# Reshaping a minibinder's interface with an MqsA family antitoxin

A tyrosine stood out on one strand of the binding site, with a loop bearing two isoleucines on one side and a helix of leucines and glutamates on the other. The site belonged to a type II toxin-antitoxin system MqsA family antitoxin from Chloroflexota, the target of an 80-residue minibinder. All structures and effects described here were computed rather than measured, and remain plausible but untested predictions.

Target sequence: MKCIICRQAEVIPGLTTVTLERGGLTLVIKGVPARVCPNCGEAYLDEDVSARLLLDAEAMAEAGTLVDVRQFVPA

Starting binder: NSFRIEIVTIDGFEFELLKEEDGFLLAAVFFPNEEGETMAVLFESRESAERFLERAEEGDDPLSKALAEAVRIFIEEVLQ

A model of the two together, with the target as the first chain:
């Protein structure tokens, strides 16, 4: 699993923090599983993880939340 | 409300470009890796997307070139 962008290192399993901003809304999701490049720091998420994050962000925005910090919950 | 989804095909690679309809800075580009698995990169800011684009443009392989074009489209159409 070679880093797709820098091509200098293999990505390794790890955790990343995703920050979502929408106008006055800030949502921080910690502990998101990702493949992280140790050379350039780029994080690559699996499709189902990415879809879950986006759905959670949509639900938060619809609920009118202004700021929230969450821990990612594995399926 | 839902995410805006655009599907683009570039040089035989299929990309899904996702942005929250109300202008979230976070956006996702879905693309295949070398093993055929769908991967995603999330951009938290225009600056992050632009740095990613610059790195993708340095690659000579077909996927890097296609990915760079997909991210460029995303920056121009989605991020302000």
């Amino acid at each position: 699993m070679k880093c797709i962008i820098c091509r200098q290192a293999e990505v390794i399993p790890g955790l990343t923090t995703v920050t979502l901003e929408r106008g006055g809304l800030t949502l921080v999701i910690k502990g998101v599983p990702a493949r992280v490049c140790p050379n350039c720091g780029e994080a690559y998420l699996d499709e189902d993880v990415s879809a879950r994050l986006l759905l959670d962000a949509e639900a938060m925005a619809e609920a009118g939340t202004l700021v929230d910090v969450r821990q990612f919950v594995p399926a | 409300n839902s995410f805006r989804i655009e599907i683009v095909t570039i040089d035989g690679f299929e990309f899904e470009l996702l942005k929250e309809e109300d202008g979230f800075l976070l956006a996702a580009v879905f693309f295949p890796n070398e093993e055929g698995e769908t991967m995603a990169v999330l951009f938290e800011s225009r600056e992050s997307a632009e740095r990613f684009l610059e790195r993708a443009e340095e690659g000579d392989d077909p996927l890097s070139k296609a990915l760079a074009e997909a991210v460029r489209i995303f920056i121009e159409e989605v991020l302000q």

The binder's fourth strand initially paired with the target backbone at L45, while binder F31, M39 and V41 gathered around the tyrosine, target Y44. Each variant was built from the best design so far, the working design, and compared with it. Below, residues belong to the binder unless assigned to the target.

## S2R, L18S and A40E

Predicted binding was much weaker with S2R, L18S and A40E. S2 had no stable contact, L18 lay against target L54, and A40 made the backbone hydrogen bond to target L45. No reliable pose emerged. Lost nonpolar contact or a charge crowded into the strand pairing may have been responsible.

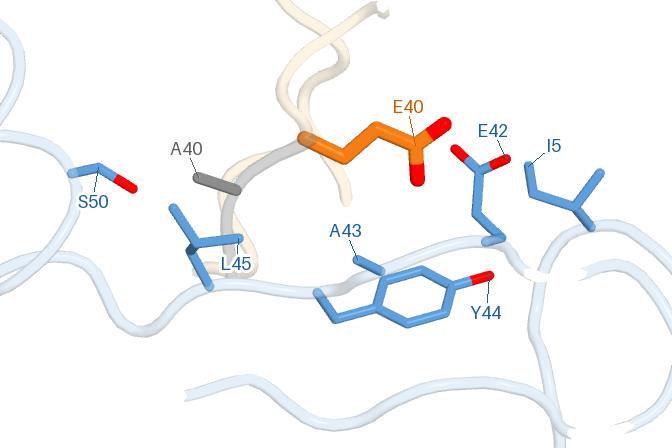
A40E near target Y44, L45 and S50, with the old side chain gray, the new one orange and target residues blue. The close-ups each come from a single predicted structure, whose polar contacts are dashed; the discussion ignores those that don't recur across predictions.

## F30D, A40G and F52V

Computed binding went down with F30D, A40G and F52V. F30 had rested on target E47 and S50, and F52 on target I5 and E42. The new pose was uncertain, but removing two rings and placing flexible glycine in the pairing strand could have loosened the interface.

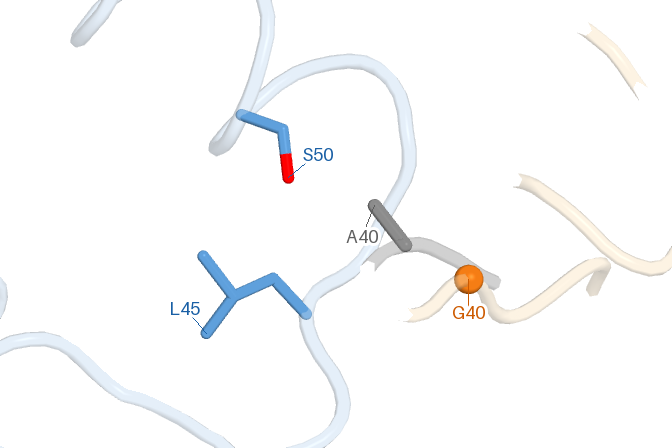
A40G beside target L45 and S50.

## L26S and R55V

L26S with R55V was predicted to impair binding. L26, on the third strand, had met target L20 and L54, and R55, on the first helix, had met target I5. The binder could not be placed with confidence, though a small polar serine would plausibly fit poorly between leucines.

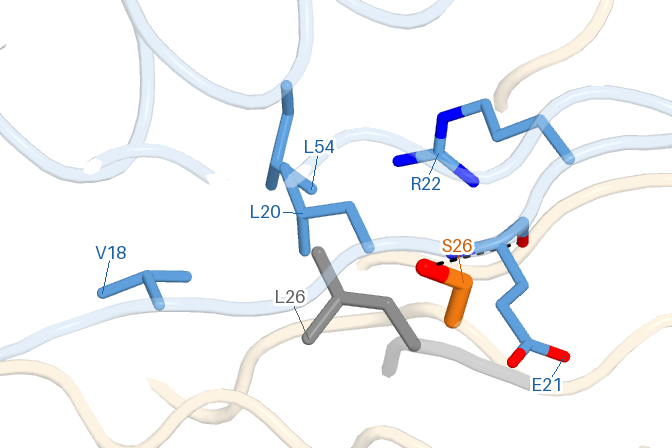
L26S among target V18, L20 and L54.

## R55Y and A56L

The modelled interaction got weaker with R55Y and A56L. In the first helix, R55 had leaned on target I5, which A56 only grazed. Bulkier shapes may have crowded that loop, but there was no dependable pose to show it.

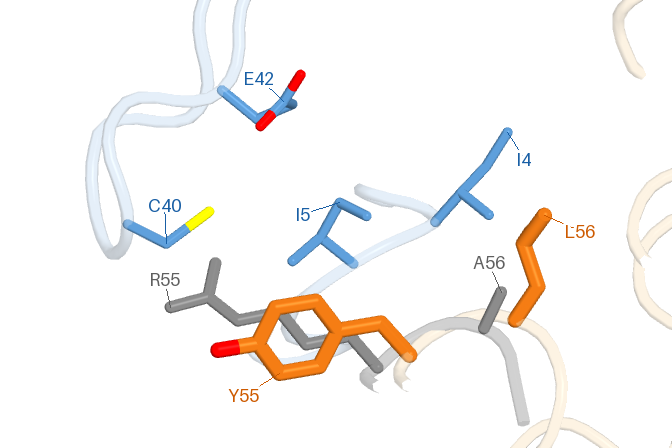
R55Y and A56L near target I5 and E42.

## E16R, E21D and S64T

Predicted binding was stronger with E16R, E21D and S64T, and all three entered the working design. On the second strand, R16 replaced a like-charge approach to target E47 with a salt bridge. On the second helix, T64 kept serine's hydrogen bond to target R7 and added one to the backbone of target I4. Either change could have helped, whereas position 21 had no lasting contact before or after.

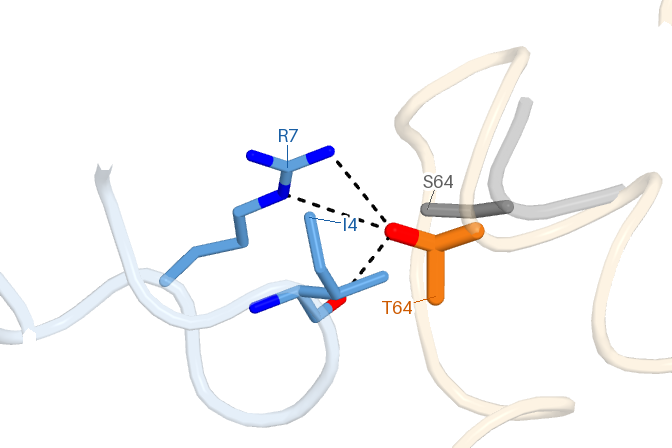
S64T beside target I4 and R7.

## T38K, E44S and F52D

T38K, E44S and F52D lowered computed binding. K38 stayed against target E47 and added a backbone hydrogen bond, but S44 largely gave up contact with target T19. D52 still met target I5 while bringing negative charge near target E42, which lost its salt bridge to binder R55. Repulsion there was a plausible cost.

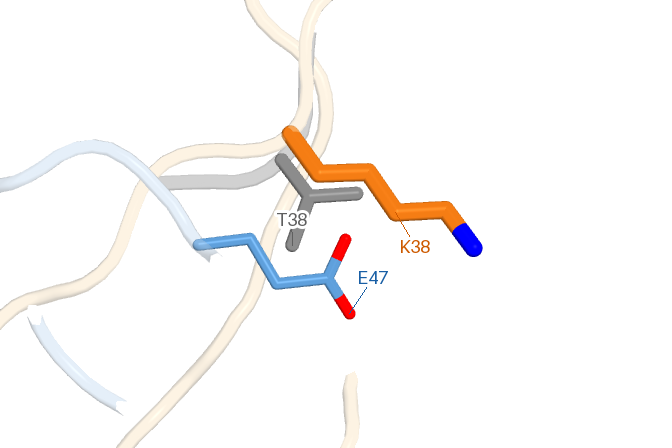
T38K beside target E47.

## R16N, E34N and E44F

With R16N, E34N and E44F, the modelled interaction became far weaker. The swaps removed side chains that had formed salt bridges, R16 with target E47 and E34 with target R7, and put a bulky ring where E44 had met target T19. No trustworthy pose indicated which mattered.

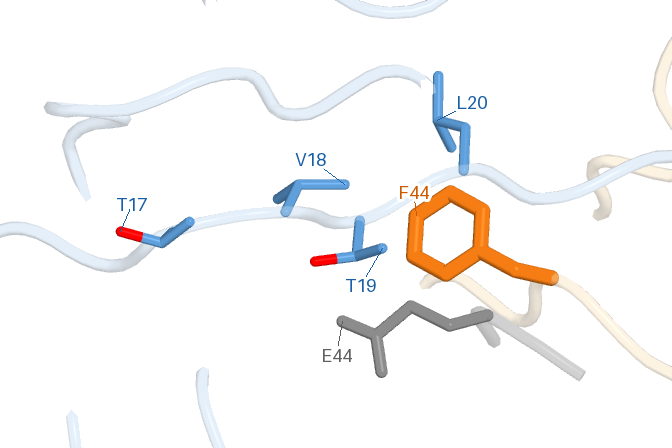
E44F near target V18, T19 and L20.

## K19W, F24L and L67Y

K19W, F24L and L67Y together weakened predicted binding. Position 24 shifted from target A61 to target R22, Y67 made fuller contact with target I4 than leucine had, and position 19 stayed out of the interface. These contacts did not clearly explain the decline.

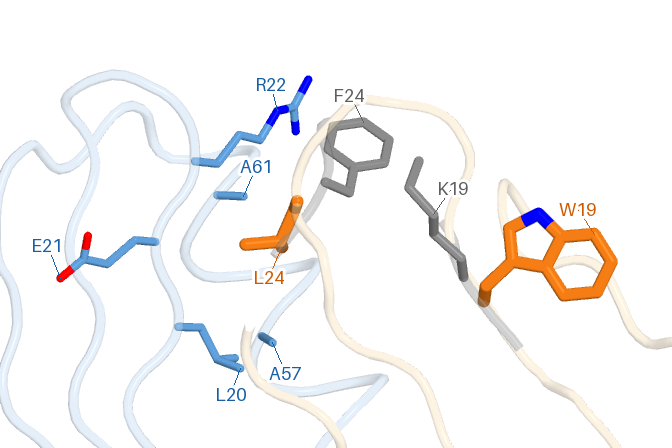
F24L and K19W, shown with target R22 and A61.

## F3Y, S48A and T64Q

Computed binding was essentially unchanged by F3Y, S48A and T64Q, so they were not kept. Y3 merely brushed target E58, and position 48 remained without a partner. Q64 traded threonine's hydrogen bonds to target I4 and R7 for one to the backbone of target I5, perhaps a comparable hold on that loop.

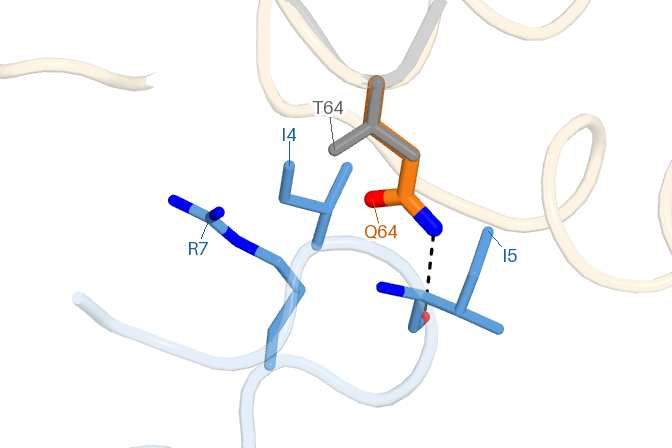
T64Q beside target I4, I5 and R7.

## F31I, L42R and E44H

F31I, L42R and E44H were predicted to impair binding severely. F31 had covered target I4 and Y44, L42 had met target L45, and E44 had touched target T19. The pose was unresolved, although putting charged arginine into a nonpolar contact was a likely liability.

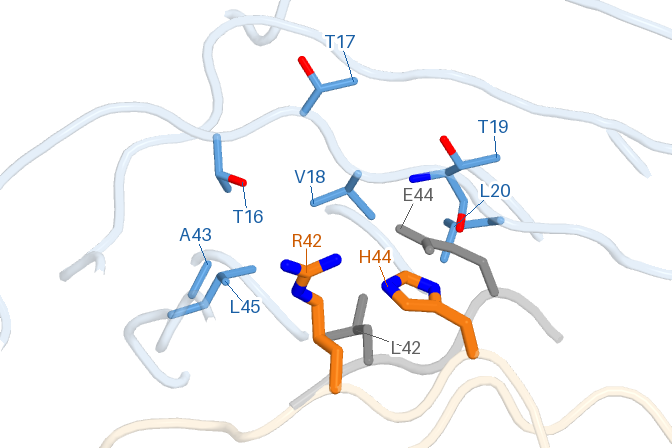
L42R and E44H near target V18, T19 and L45.

## E58A and L63E

The modelled interaction got much stronger with E58A and L63E, and both were carried forward. Neither new helix residue contacted the target steadily, and L63 had only skimmed target I4 and R7. Elsewhere, F3 settled on target A61 and E62, and binder I5 took over from L18 on target L54, while R16 lost its salt bridge to target E47. The benefit may have come indirectly, through a better fit along the target helix.

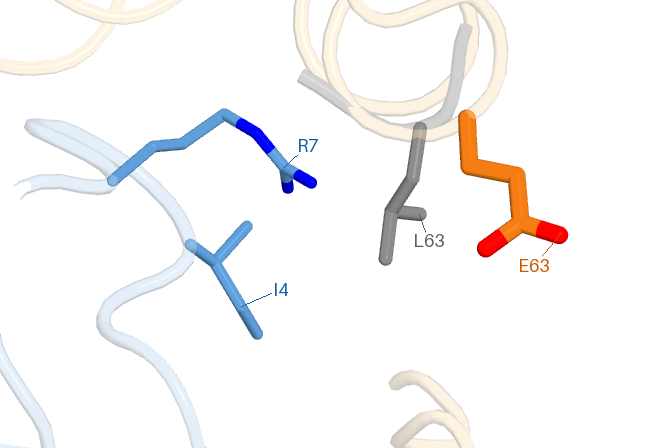
L63E, shown with target I4 and R7.

## F3I, L18F and E20K

Computed binding fell sharply with F3I, L18F and E20K. Positions 3 and 18 kept their partners on the target helix, but K20 lost glutamate's salt bridge to target R22. Binder I5 also left target L54 and L55, and L26 left target L53. Both the charge reversal and the disturbed packing may have contributed.

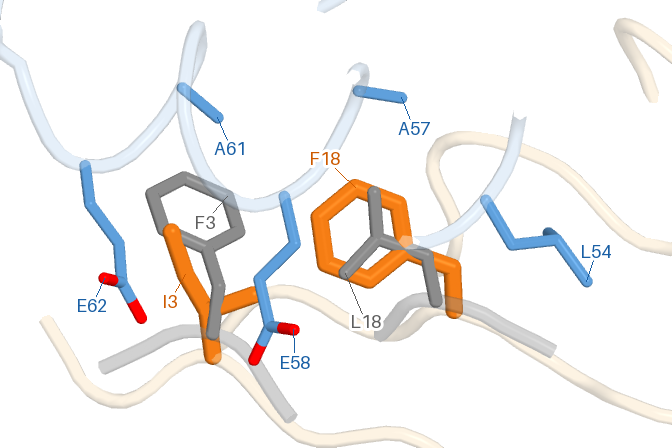
L18F and F3I along target A57, E58, A61 and E62.

## F31Y, N33R and E37R

Predicted binding was weaker after F31Y, N33R and E37R. Y31 kept target I4 but lost target Y44, and R33 scarcely reached target M1, where asparagine had rested. R37 gained a salt bridge to target D46, yet faced target R35, formerly its position's bridging partner, with like charge. The new bridge apparently did not repay these losses.

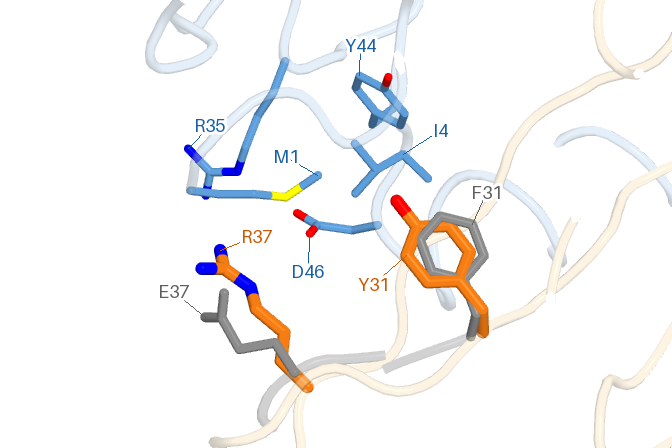
F31Y and E37R near target I4, R35, Y44 and D46.

## N1Q, D22E and P32K

N1Q, D22E and P32K were predicted to improve binding and joined the working design. None of the new residues held a stable contact, and E22 gave up aspartate's salt bridge and backbone hydrogen bond to target R22. F31 gained contact with target M1, possibly helped by removal of the adjacent proline, but the contacts explained little else.

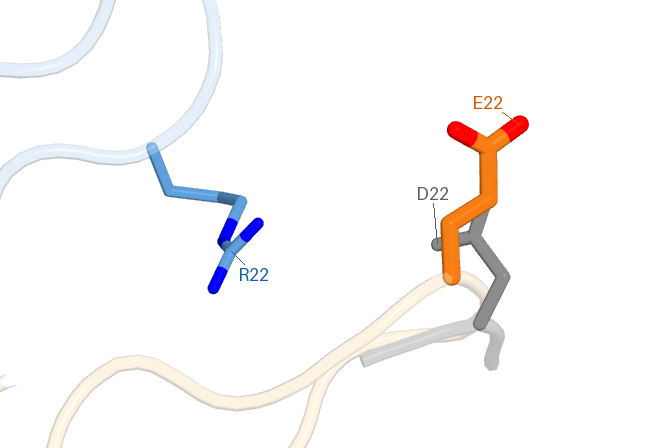
D22E, shown with target R22.

## I5W and M39W

I5W and M39W made the modelled interaction far weaker. W5 hydrogen-bonded to target E58 but lost target L55. W39 kept methionine's partners and also reached target M1 and D46, while F31 lost target M1 and E37 lost its salt bridge to target R35. The large rings seemed to gain contacts at their neighbors' expense.

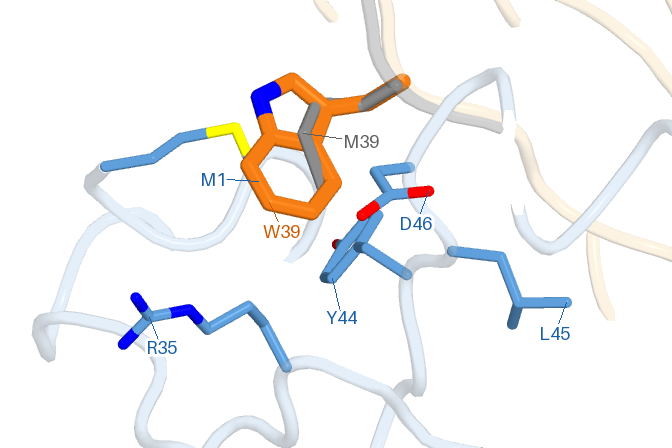
M39W among target M1, R35, Y44, L45 and D46.

## F24H, T38L and T64D

With F24H, T38L and T64D, computed binding dropped steeply. Positions 24 and 38 kept their contacts with target R22 and E47, respectively. D64 exchanged the hydrogen bond to the backbone of target I4 for a salt bridge to target R7. L26 left target L53, and R16 regained its bridge to target E47. Added charge pairs were evidently insufficient compensation.

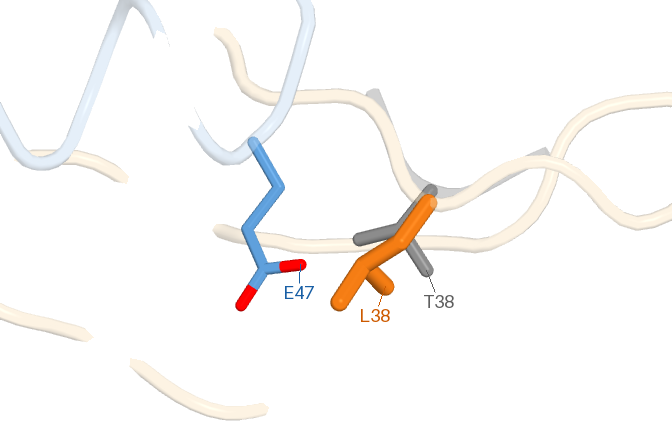
T38L beside target E47.

## F24P, F30L and T64S

F24P, F30L and T64S greatly weakened predicted binding. P24 touched more of the target than phenylalanine had, but L30 lost target S50, and S64 lost the hydrogen bond to target I4. F3 left target A61 and E62, and binder I5 left target L54. Proline may have distorted the third strand, though its effect was not isolated.

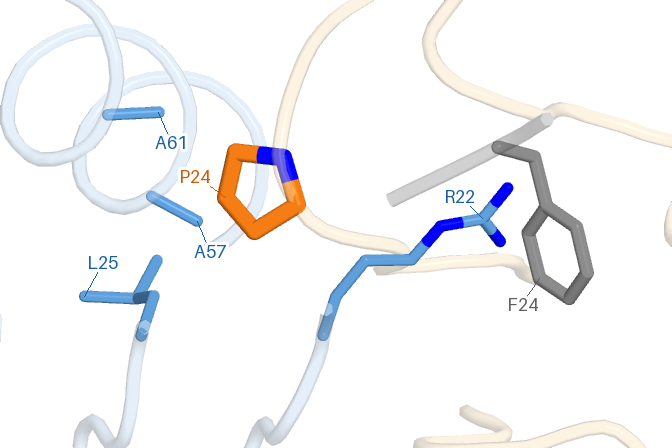
F24P near target R22, L25 and A61, with the old binder laid onto the new pose.

## F3N and F52N

The modelled interaction weakened with F3N and F52N. F3 had lain on target A61 and E62, whereas N3 only grazed target E58. N52 hydrogen-bonded to target E42, but neither it nor R55 still rested on target I5. The small amides probably left nonpolar surface uncovered.

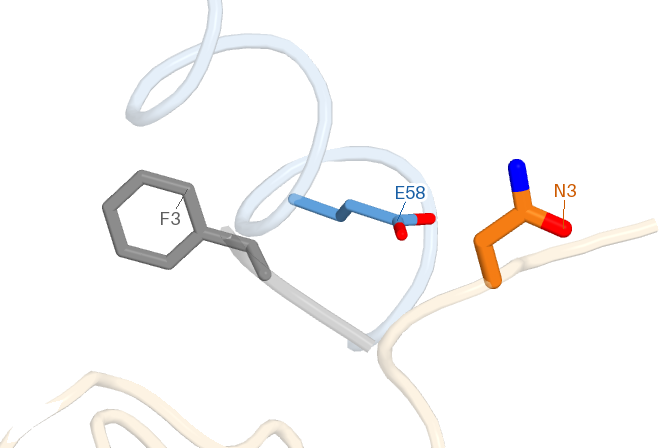
F3N near target E58, with the old binder superimposed on the new pose.

## E20Q, F24W and F52K

E20Q, F24W and F52K left predicted binding about level and were not adopted. Q20 lost the salt bridge to target R22, which instead made backbone hydrogen bonds with binder W24, L25 and E44. K52 gave up target I5 but formed a salt bridge with target E42. Gains and losses may have cancelled.

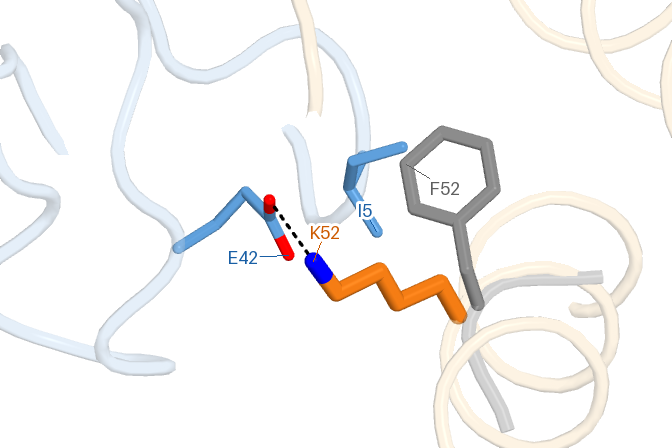
F52K, shown with target I5 and E42.

## What the predictions favored

The best design carried N1Q, E16R, E21D, D22E, P32K, E58A, L63E and S64T, and its predicted binding was much stronger than the starting binder's.

Final binder: QSFRIEIVTIDGFEFRLLKEDEGFLLAAVFFKNEEGETMAVLFESRESAERFLERAEAGDDPETKALAEAVRIFIEEVLQ

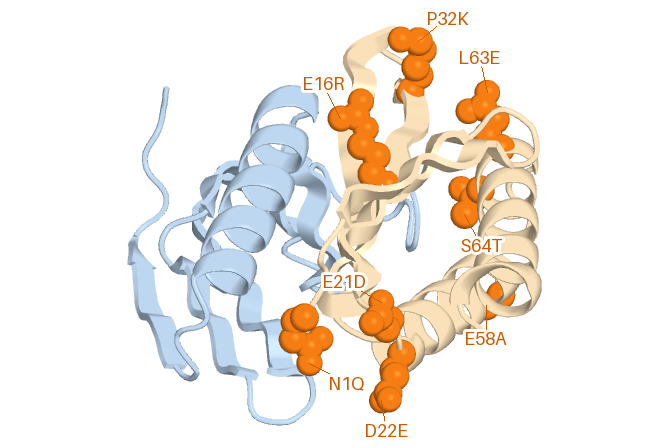
The final complex, with the target pale blue, the binder pale orange and side chains changed from the start as orange spheres.

Because swaps always came in groups, preferences at single positions remained inferences. Six of the eight retained residues made no steady target contact, suggesting that part of the gain was indirect.

The predictions favored a strand paired with target L45 and E47 through A40 and T38, with F31, M39 and V41 around target Y44. They favored nonpolar F3, I5, L18, L26, F30 and L42 along the target helix. Around this core, acidic E20, E37 and D61 matched target R22, R35 and R7, and R55 matched target E42. Position 64 did best with a side chain that hydrogen-bonded to the target loop's backbone, as threonine and glutamine did, and position 52 accommodated phenylalanine or lysine.

The predictions disfavored variants that put charge at positions 40 or 42, small polar residues in the nonpolar contacts, tryptophans at 5 and 39, or like charges beside target R22, R35 or E42.